The target is a DUF551 domain-containing protein, and the binder is an antibody Fv.

Target sequence: MNKFLANASAEVLELLDEVADEMVSLFSLSEAEAVARINAQWPEQKFLEDSDIVLHEDAYYWALFIYYDGEVPDWAPSADRSSWVPAPKPEAGTEYWTLG

Starting Fv: VH: QVQLVQSGAEVKKPGASVKVSCKASGYTFLDYAIEWVRQAPRQGLEWMGEINIKFKAKRLNQKFKDRVTMTRDTSTSTVYMELSSLRSEDTAVYYCARTSYSIIFDYWGQGTLVTVSS VL: DIVMTQTPLSLSVTPGQPASISCRSSQSLVRRNRPTGLYWYLHKPGQPPQLLIYEVSNRASGVPDRFSGSGSGTDFTLKISRVEAEDVGVYYCMQAGYYQRTFGGGTKVEIK

Computed backbone of the complex, before any changes:
């Protein structure tokens, strides 16, 4: 079973790994949860090209975008995020939980 | 042939808003982002923000945070930048530019002069 | 926020002579698993800006090989090996290694 559900080029898969690592670091998630959130964000998206526009943004950007469901009031690394509402954790037992 | 065509020059009073359009052609609109850059008289280039068309994901220069709105219309391949609460220091030429996954501003619009005068 | 500082502010160059423009960032532009996001643009009078160099050292399509970029970390350089009349304009570096994009203040190049 592939770690990420997206049908993606090697370059995009590498970015998704970096996003997962960033989410673990920023939000103290398990790797399994970070991967599940990534899988839930784009469940049917195809990123087949190594020039896909998803690569325009870095792992920090996508980690915040995914965790907060696109609602990012302040992109500074020093921002006080205590009042922000994260996206709900993907439902247990769904296909998004590829790491357990 | 890639083209970005901007709306015409505008004259505004302080406190008003301006909405500049940027119509893209010659490429797959969803595959790129659009940047907005301005230049005030006798000043350097100043990045204002960008919109990732596919994801509607945005980046904004904090200087403009509550005054800039960027939108896009995929049916007309057009991006809009609206700057509100105009001040005389907002007098500038406003450019849109296409950017790729590798953050290259490769094609630029012709520029739109916005003059804010009391 | 990242500050980009260009030196010199202006250059007056005899045609055929070299020119060198420095760009310094207030923080390292090294990115994890990404090329360094440092770019050079030329803004000629009456025209929109044009890309010269992307990702430190790569020439954009159609840019003559007399233009070269180099550097790492916080210190970057654009060199013109032989300045020609068509090279007149204002040169800008730009960083895109962080959330915001930041242009340098510009370097005006003129012919003596």
């Amino acid at each position: 079973m592939n770690k990420f559900l997206a049908n993606a080029s090697a370059e995009v898969l590498e970015l998704l790994d970096e996003v997962a690592d960033e989410m673990v670091s920023l939000f103290s998630l398990s790797e399994a949860e970070a991967v599940a959130r990534i899988n839930a964000q784009w469940p049917e998206q195809k990123f087949l090209e190594d020039s896909d526009i998803v690569l325009h943004e870095d792992a920090y950007y996508w980690a915040l975008f995914i965790y907060y469901d696109g609602e990012v009031p302040d992109w500074a690394p020093s921002a006080d995020r205590s009042s922000w509402v994260p996206a709900p954790k993907p439902e247990a037992g769904t296909e998004y939980w590829t790491l357990g | 042939q890639v083209q970005l065509v901007q709306s015409g020059a505008e004259v505004k009073k302080p406190g008003a808003s301006v909405k500049v359009s940027c119509k893209a052609s010659g490429y797959t609109f969803l595959d790129y982002a659009i940047e907005w850059v301005r230049q005030a008289p006798r000043q350097g280039l100043e990045w204002m923000g960008e919109i990732n068309i596919k994801f509607k994901a945005k980046r904004l220069n904090q200087k403009f945070k509550d005054r800039v709105t960027m939108t896009r219309d995929t049916s007309t391949s057009t991006v809009y930048m609206e700057l509100s609460s105009l001040r005389s220091e907002d007098t500038a030429v406003y450019y849109c530019a296409r950017t790729s996954y590798s953050i290259i501003f490769d094609y630029w619009g012709q520029g739109t002069l916005v003059t804010v005068s009391s | 926020d990242i500050v980009m500082t260009q030196t010199p502010l202006s250059l007056s160059v005899t045609p055929g002579q070299p020119a060198s423009i420095s760009c310094r960032s207030s923080q390292s532009l090294v990115r994890r698993n990404r090329p360094t996001g440092l770019y050079w643009y030329l803004h000629k009078p009456g025209q929109p800006p044009q890309l010269l160099i992307y990702e430190v050292s790569n020439r954009a399509s159609g840019v003559p090989d007399r233009f070269s970029g180099s550097g790492s970390g916080t210190d970057f350089t654009l060199k013109i090996s032989r300045v020609e009349a068509e090279d007149v304009g204002v040169y800008y570096c730009m960083q895109a290694g962080y959330y915001q994009r930041t242009f340098g203040g510009g370097t005006k190049v003129e012919i003596k």

Numbering runs sequentially along each chain. The target's site combines helical residues, including Ile53, His56, Tyr61, Trp62 and Phe65, with loops bearing aromatic Trp42, Phe47 and Trp75 and acidic Asp52, Glu57 and Asp58. All structures and binding changes here are computed, not measured in the lab. Each design is built from and compared with the template, the best design so far.

Q: What happens with glutamate in place of heavy-chain Lys54?

A: Predicted binding is far weaker, so the template stays. The lysine forms a salt bridge with target Asp52 and rests against Ile53. The variant cannot be placed reliably, but a negative charge beside that aspartate would plausibly turn attraction into repulsion.

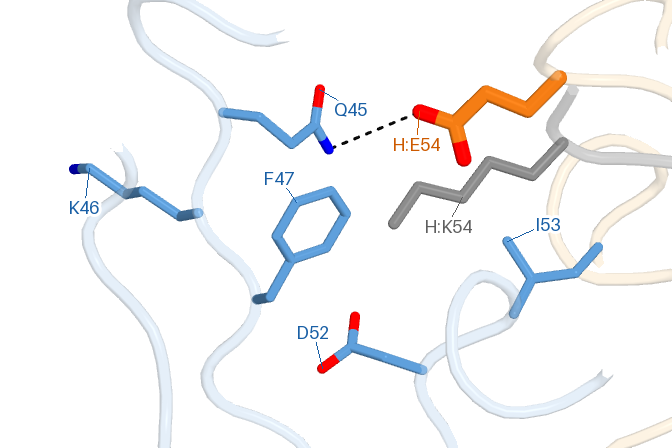
Glutamate (new, orange) in place of heavy-chain Lys54 (old, gray), with target residues including Asp52 and Ile53 in blue. The close-ups each come from a single predicted structure, whose polar contacts are dashed; the description keeps to bonds found in a majority of the models.

Q: How does leucine in place of heavy-chain Asn52 fare?

A: It far outperforms the template in silico and replaces it. The asparagine only grazes the target, whereas leucine nestles against its Ile53, His56 and Trp62, a largely nonpolar cluster that probably prefers a hydrocarbon to an amide. Light-chain Arg101 also gains a salt bridge with target Glu57.

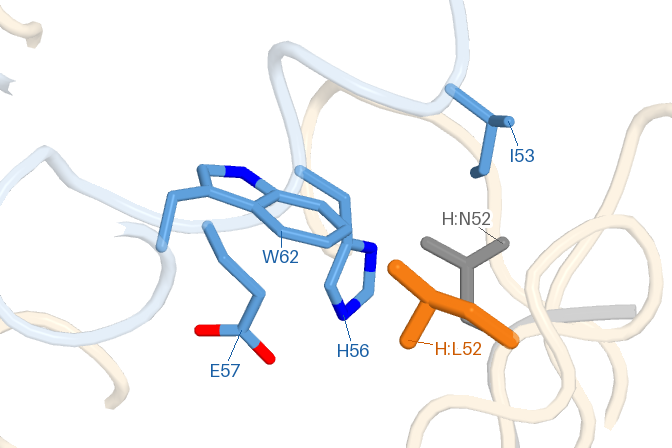
Leucine in place of heavy-chain Asn52, with target Ile53, His56, Glu57 and Trp62.

Q: What about tyrosine in place of heavy-chain Phe55, together with glycine in place of light-chain Tyr99?

A: The pair is predicted to diminish binding and is dropped. The new tyrosine keeps most of phenylalanine's contacts, trading target Trp42 for Gln45 and hydrogen bonding to Asp52. Glycine gives up packing against target Trp75, Ala76 and Pro77, and contacts elsewhere disappear too. Either swap could be responsible.

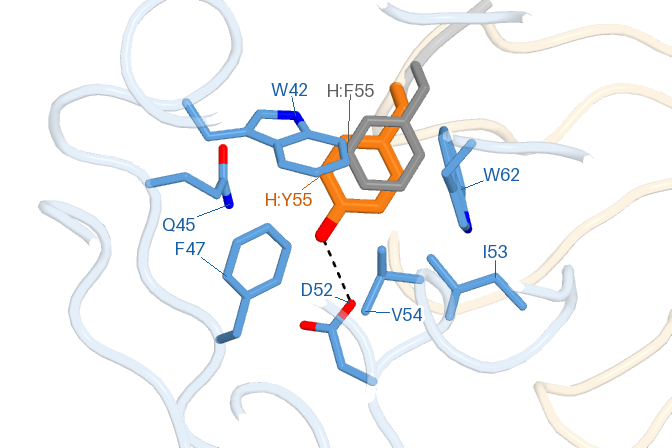
Tyrosine in place of heavy-chain Phe55, with target residues including Trp42, Gln45 and Asp52.

Q: What does alanine in place of light-chain Tyr99 do?

A: Predicted binding is weaker, and the template stands. Alanine hardly reaches target Trp75, where the ring covers Trp75, Ala76 and Pro77. Hydrogen bonds to target Glu18, Glu57 and Trp75 also vanish elsewhere. This position seems to need reach, which may partly explain the previous result.

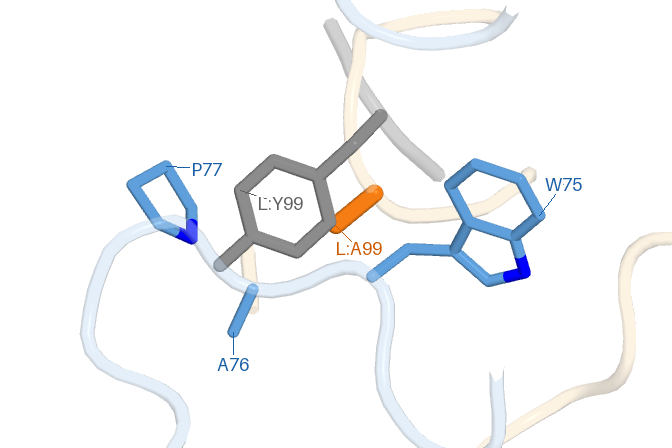
Alanine in place of light-chain Tyr99, with target Trp75, Ala76 and Pro77.

Q: What follows from proline in place of light-chain Gln100?

A: Predicted binding is stronger, making this the template. Glutamine has no lasting target contact, and proline merely brushes target Trp75, so the benefit may come from a stiffer loop. Heavy-chain Arg59 gains packing against target Glu57 and a salt bridge with Asp58, although some other contacts are lost.

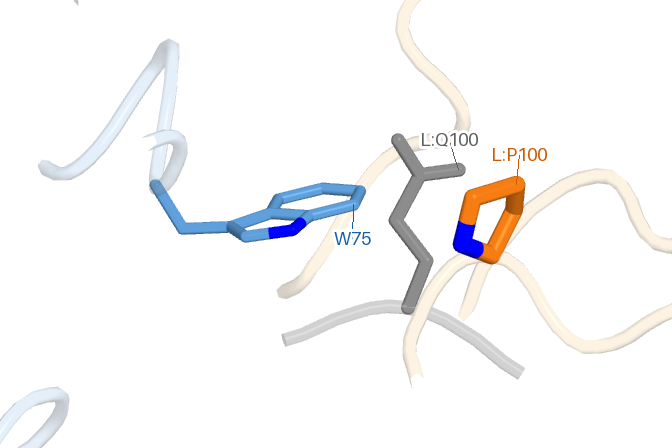
Proline in place of light-chain Gln100, with target Trp75.

Q: How does tryptophan in place of heavy-chain Leu52 fare?

A: It underperforms badly in silico, so leucine stays. Leucine fits against target Ile53, His56 and Trp62, while the variant yields no trustworthy arrangement. Tryptophan is also hydrophobic, but its double ring is probably too large for the space.

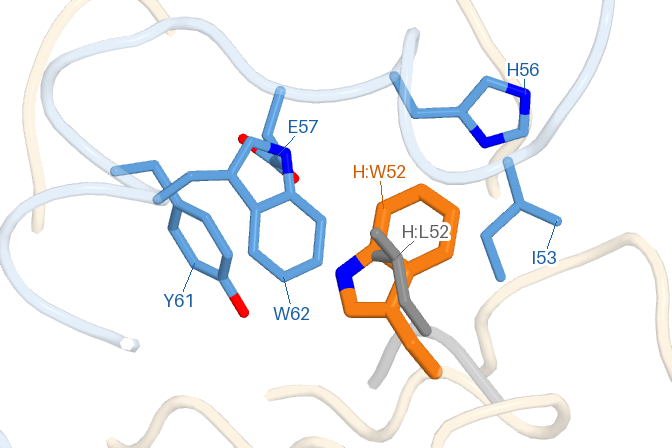
Tryptophan in place of heavy-chain Leu52, with target residues including Ile53, His56 and Trp62.

Q: What about glutamate in place of heavy-chain Ser100?

A: Predicted binding is about the same, and the template keeps serine. Both side chains only skim target Ile53, and the added charge finds no partner. Neighbouring heavy-chain Tyr101 shifts from target Ile53 to Leu55 and gains a backbone hydrogen bond to His56, with no evident net effect.

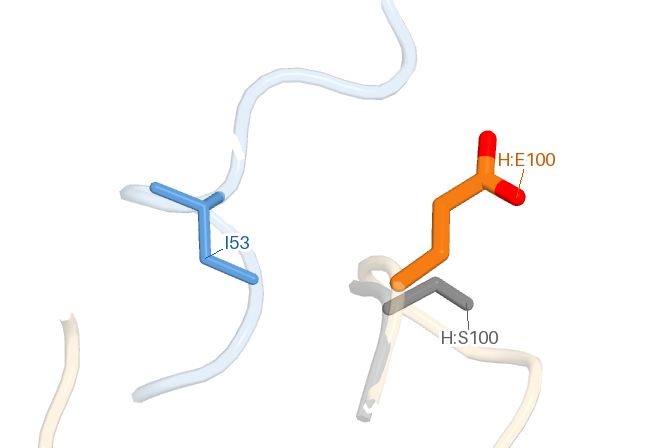
Glutamate in place of heavy-chain Ser100, with target Ile53.

Q: What happens with methionine in place of heavy-chain Tyr32, plus asparagine in place of heavy-chain Lys56?

A: The pair is predicted to boost binding, and both swaps enter the template. Before and after, position 32 only grazes target Ile53, as position 56 does target Phe65. Heavy-chain Tyr101 moves from target Ile53 to Leu55. These contacts do not explain the gain, and neither swap can be credited alone.

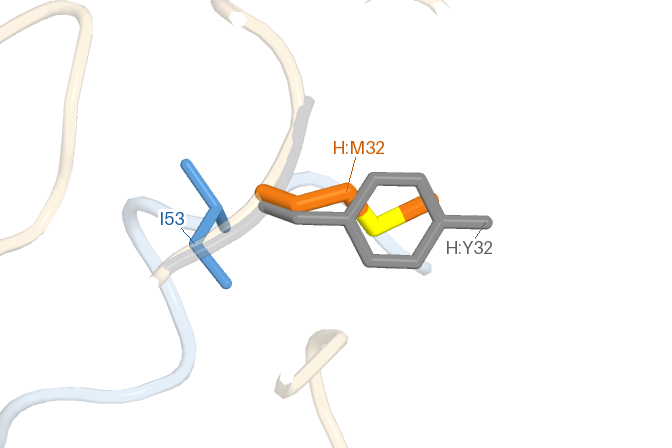
Methionine in place of heavy-chain Tyr32, with target Ile53.

Q: What follows from glutamate in place of heavy-chain Asp31, plus asparagine in place of heavy-chain Leu52?

A: Predicted binding is much weaker, so neither is kept. Either acid at position 31 scarcely meets target Ile53. Asparagine touches Ile53 and hydrogen bonds to its backbone, but loses leucine's packing against target His56 and Trp62. That swap is the likelier cause, since its reverse alone brings a large predicted gain.

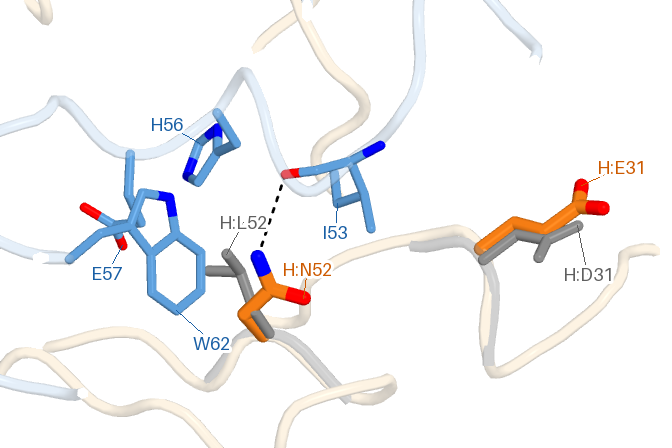
Asparagine in place of heavy-chain Leu52 and glutamate in place of heavy-chain Asp31, with target Ile53, His56, Glu57 and Trp62.

Q: What does asparagine in place of heavy-chain Phe55 do?

A: It is predicted to diminish binding sharply and is discarded. Phenylalanine lies against target Trp42, Phe47, Ile53, Val54 and Trp62, of which asparagine retains only Trp62. A small polar group presumably leaves this hydrophobic patch poorly covered.

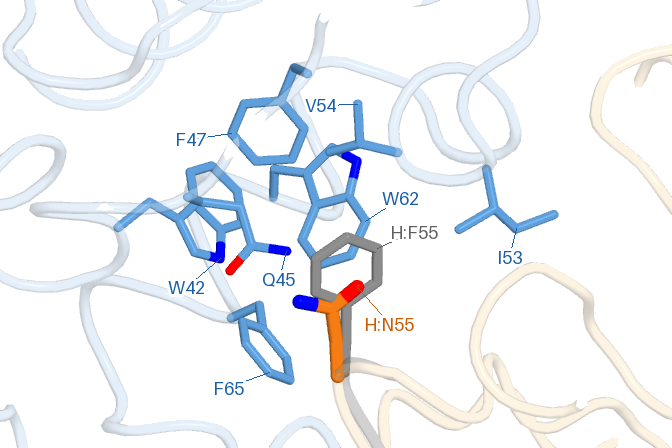
Asparagine in place of heavy-chain Phe55, with target residues including Trp42, Phe47 and Trp62.

Q: How does tyrosine in place of heavy-chain Glu50 fare?

A: It roughly ties in silico, leaving the template unchanged. Glutamate hydrogen bonds to target His56 but sits near the like-charged Glu57. Tyrosine lies against both and hydrogen bonds to Glu57. Losses may offset this: light-chain Tyr99 gives up its hydrogen bonds to the same pair, and heavy-chain Leu52 its packing against target Ile53.

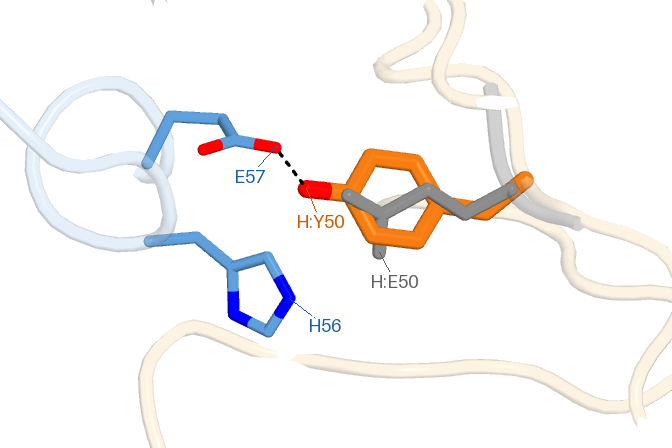
Tyrosine in place of heavy-chain Glu50, with target His56 and Glu57.

Q: What about lysine in place of heavy-chain Ala57?

A: Predicted binding is far weaker, and alanine stays. Its methyl group tucks against target Tyr61, Trp62 and Phe65. No dependable structure emerges for the variant, but a long, charged side chain probably fits poorly among those rings.

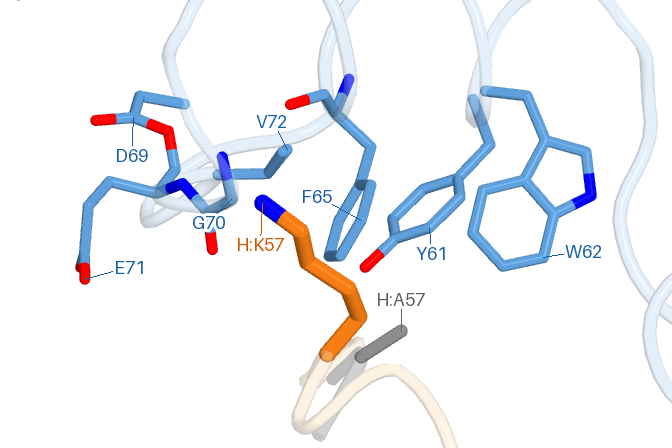
Lysine in place of heavy-chain Ala57, laid onto the template's pose, with target residues including Tyr61, Trp62 and Phe65.

Q: What happens with leucine in place of heavy-chain Ala57?

A: This design also greatly underperforms in silico and is dropped. Leucine touches the same rings plus target Glu57, while heavy-chain Arg59 loses its packing against Glu57 and light-chain Tyr99 its hydrogen bond to target His56. Since charged and nonpolar replacements both do poorly, size is the likely problem.

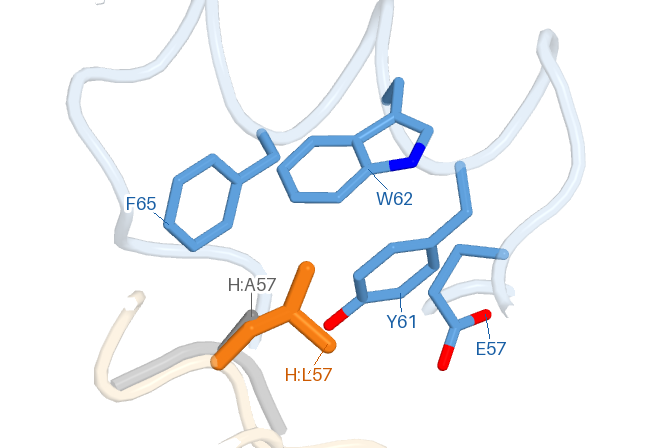
Leucine in place of heavy-chain Ala57, with target Glu57, Tyr61, Trp62 and Phe65.

Q: What does glycine in place of heavy-chain Phe105 do?

A: Predicted binding hardly changes, and the template stands. Neither residue consistently meets the target, which may be why losing the ring is tolerated. Heavy-chain Ile104 gains contact with target His56 as light-chain Tyr99 loses its hydrogen bond there.

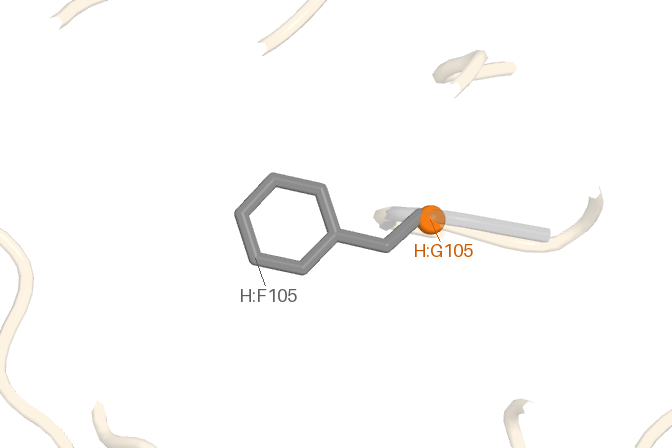
Glycine in place of heavy-chain Phe105, with no target residue near enough to draw.

Q: How does arginine in place of light-chain Tyr99 fare?

A: It performs about equally in silico, so tyrosine remains. In this template, tyrosine hydrogen bonds to target His56 and Glu57 and leans on Trp75. Arginine reaches the same partners, now forming a salt bridge with Glu57. A long side chain with a polar tip apparently serves as well as the ring.

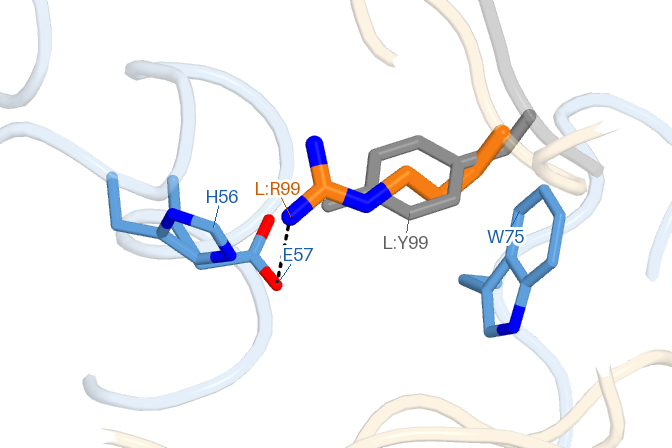
Arginine in place of light-chain Tyr99, with target His56, Glu57 and Trp75.

Q: What follows from glutamine in place of light-chain Arg101?

A: Predicted binding holds level, and the swap is not adopted. Arginine's hydrogen bond to target His56 disappears, and glutamine makes no lasting contact. The bond seems dispensable, perhaps because other binder residues still engage that histidine.

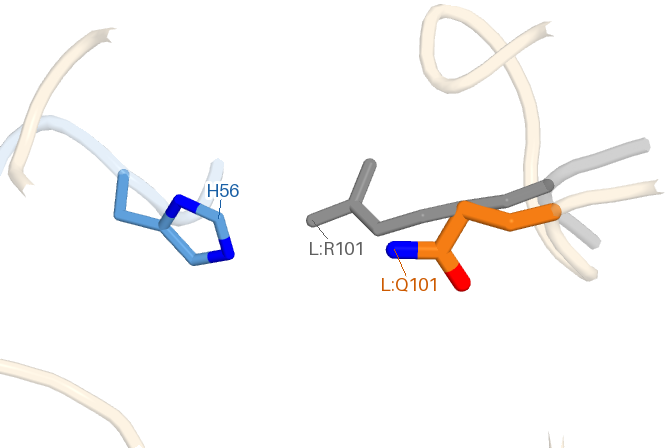
Glutamine in place of light-chain Arg101, with target His56.

Q: What about glycine in place of heavy-chain Ser100?

A: It is predicted to leave binding much as it is, and the template stays. Serine only skims target Ile53 and His56, while glycine makes a backbone hydrogen bond to His56. Taken with the glutamate result, this suggests the side chain here matters little.

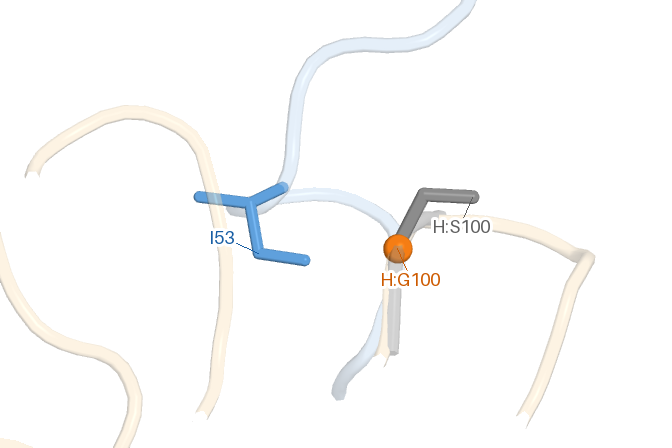
Glycine in place of heavy-chain Ser100, with target Ile53.

The best design overall carries heavy-chain Met32, Leu52 and Asn56 with light-chain Pro100. Its predicted binding is far stronger than the starting Fv's, and its interface is modelled with confidence.

Final Fv: VH: QVQLVQSGAEVKKPGASVKVSCKASGYTFLDMAIEWVRQAPRQGLEWMGEILIKFNAKRLNQKFKDRVTMTRDTSTSTVYMELSSLRSEDTAVYYCARTSYSIIFDYWGQGTLVTVSS VL: DIVMTQTPLSLSVTPGQPASISCRSSQSLVRRNRPTGLYWYLHKPGQPPQLLIYEVSNRASGVPDRFSGSGSGTDFTLKISRVEAEDVGVYYCMQAGYYPRTFGGGTKVEIK

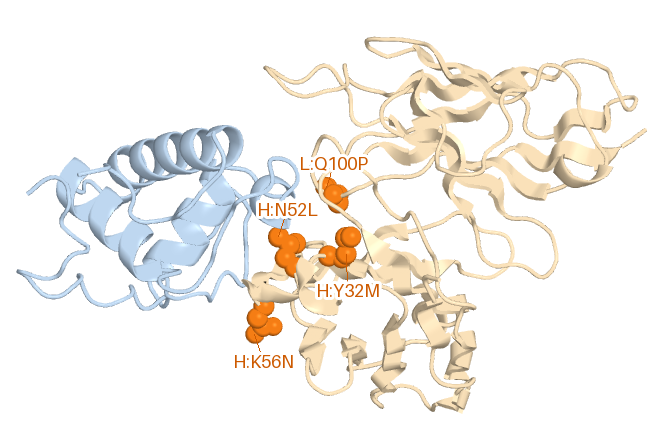
The whole final complex, with the target pale blue, the binder pale orange and side chains that differ from the start as orange spheres.

The predictions favor a binder anchored by the second heavy-chain binding loop. Position 52 wants a medium-sized hydrophobic side chain, leucine, against target Ile53, His56 and Trp62. Heavy-chain Phe55 supplies a ring for the hydrophobic patch, Lys54 a positive charge for target Asp52, and heavy-chain Ala57 a small group against target Tyr61, Trp62 and Phe65. On the light chain, they favor proline at 100 and a long side chain, tyrosine or arginine, at 99, reaching target His56, Glu57 and Trp75. Heavy-chain Met32 and Asn56 are supported only as a pair, while heavy-chain positions 50, 100 and 105 and light-chain 101 tolerate the swaps tried. The predictions argue against asparagine or tryptophan at heavy-chain 52, an acid at 54, a small polar residue at 55, bulk at 57, and a short side chain at light-chain 99.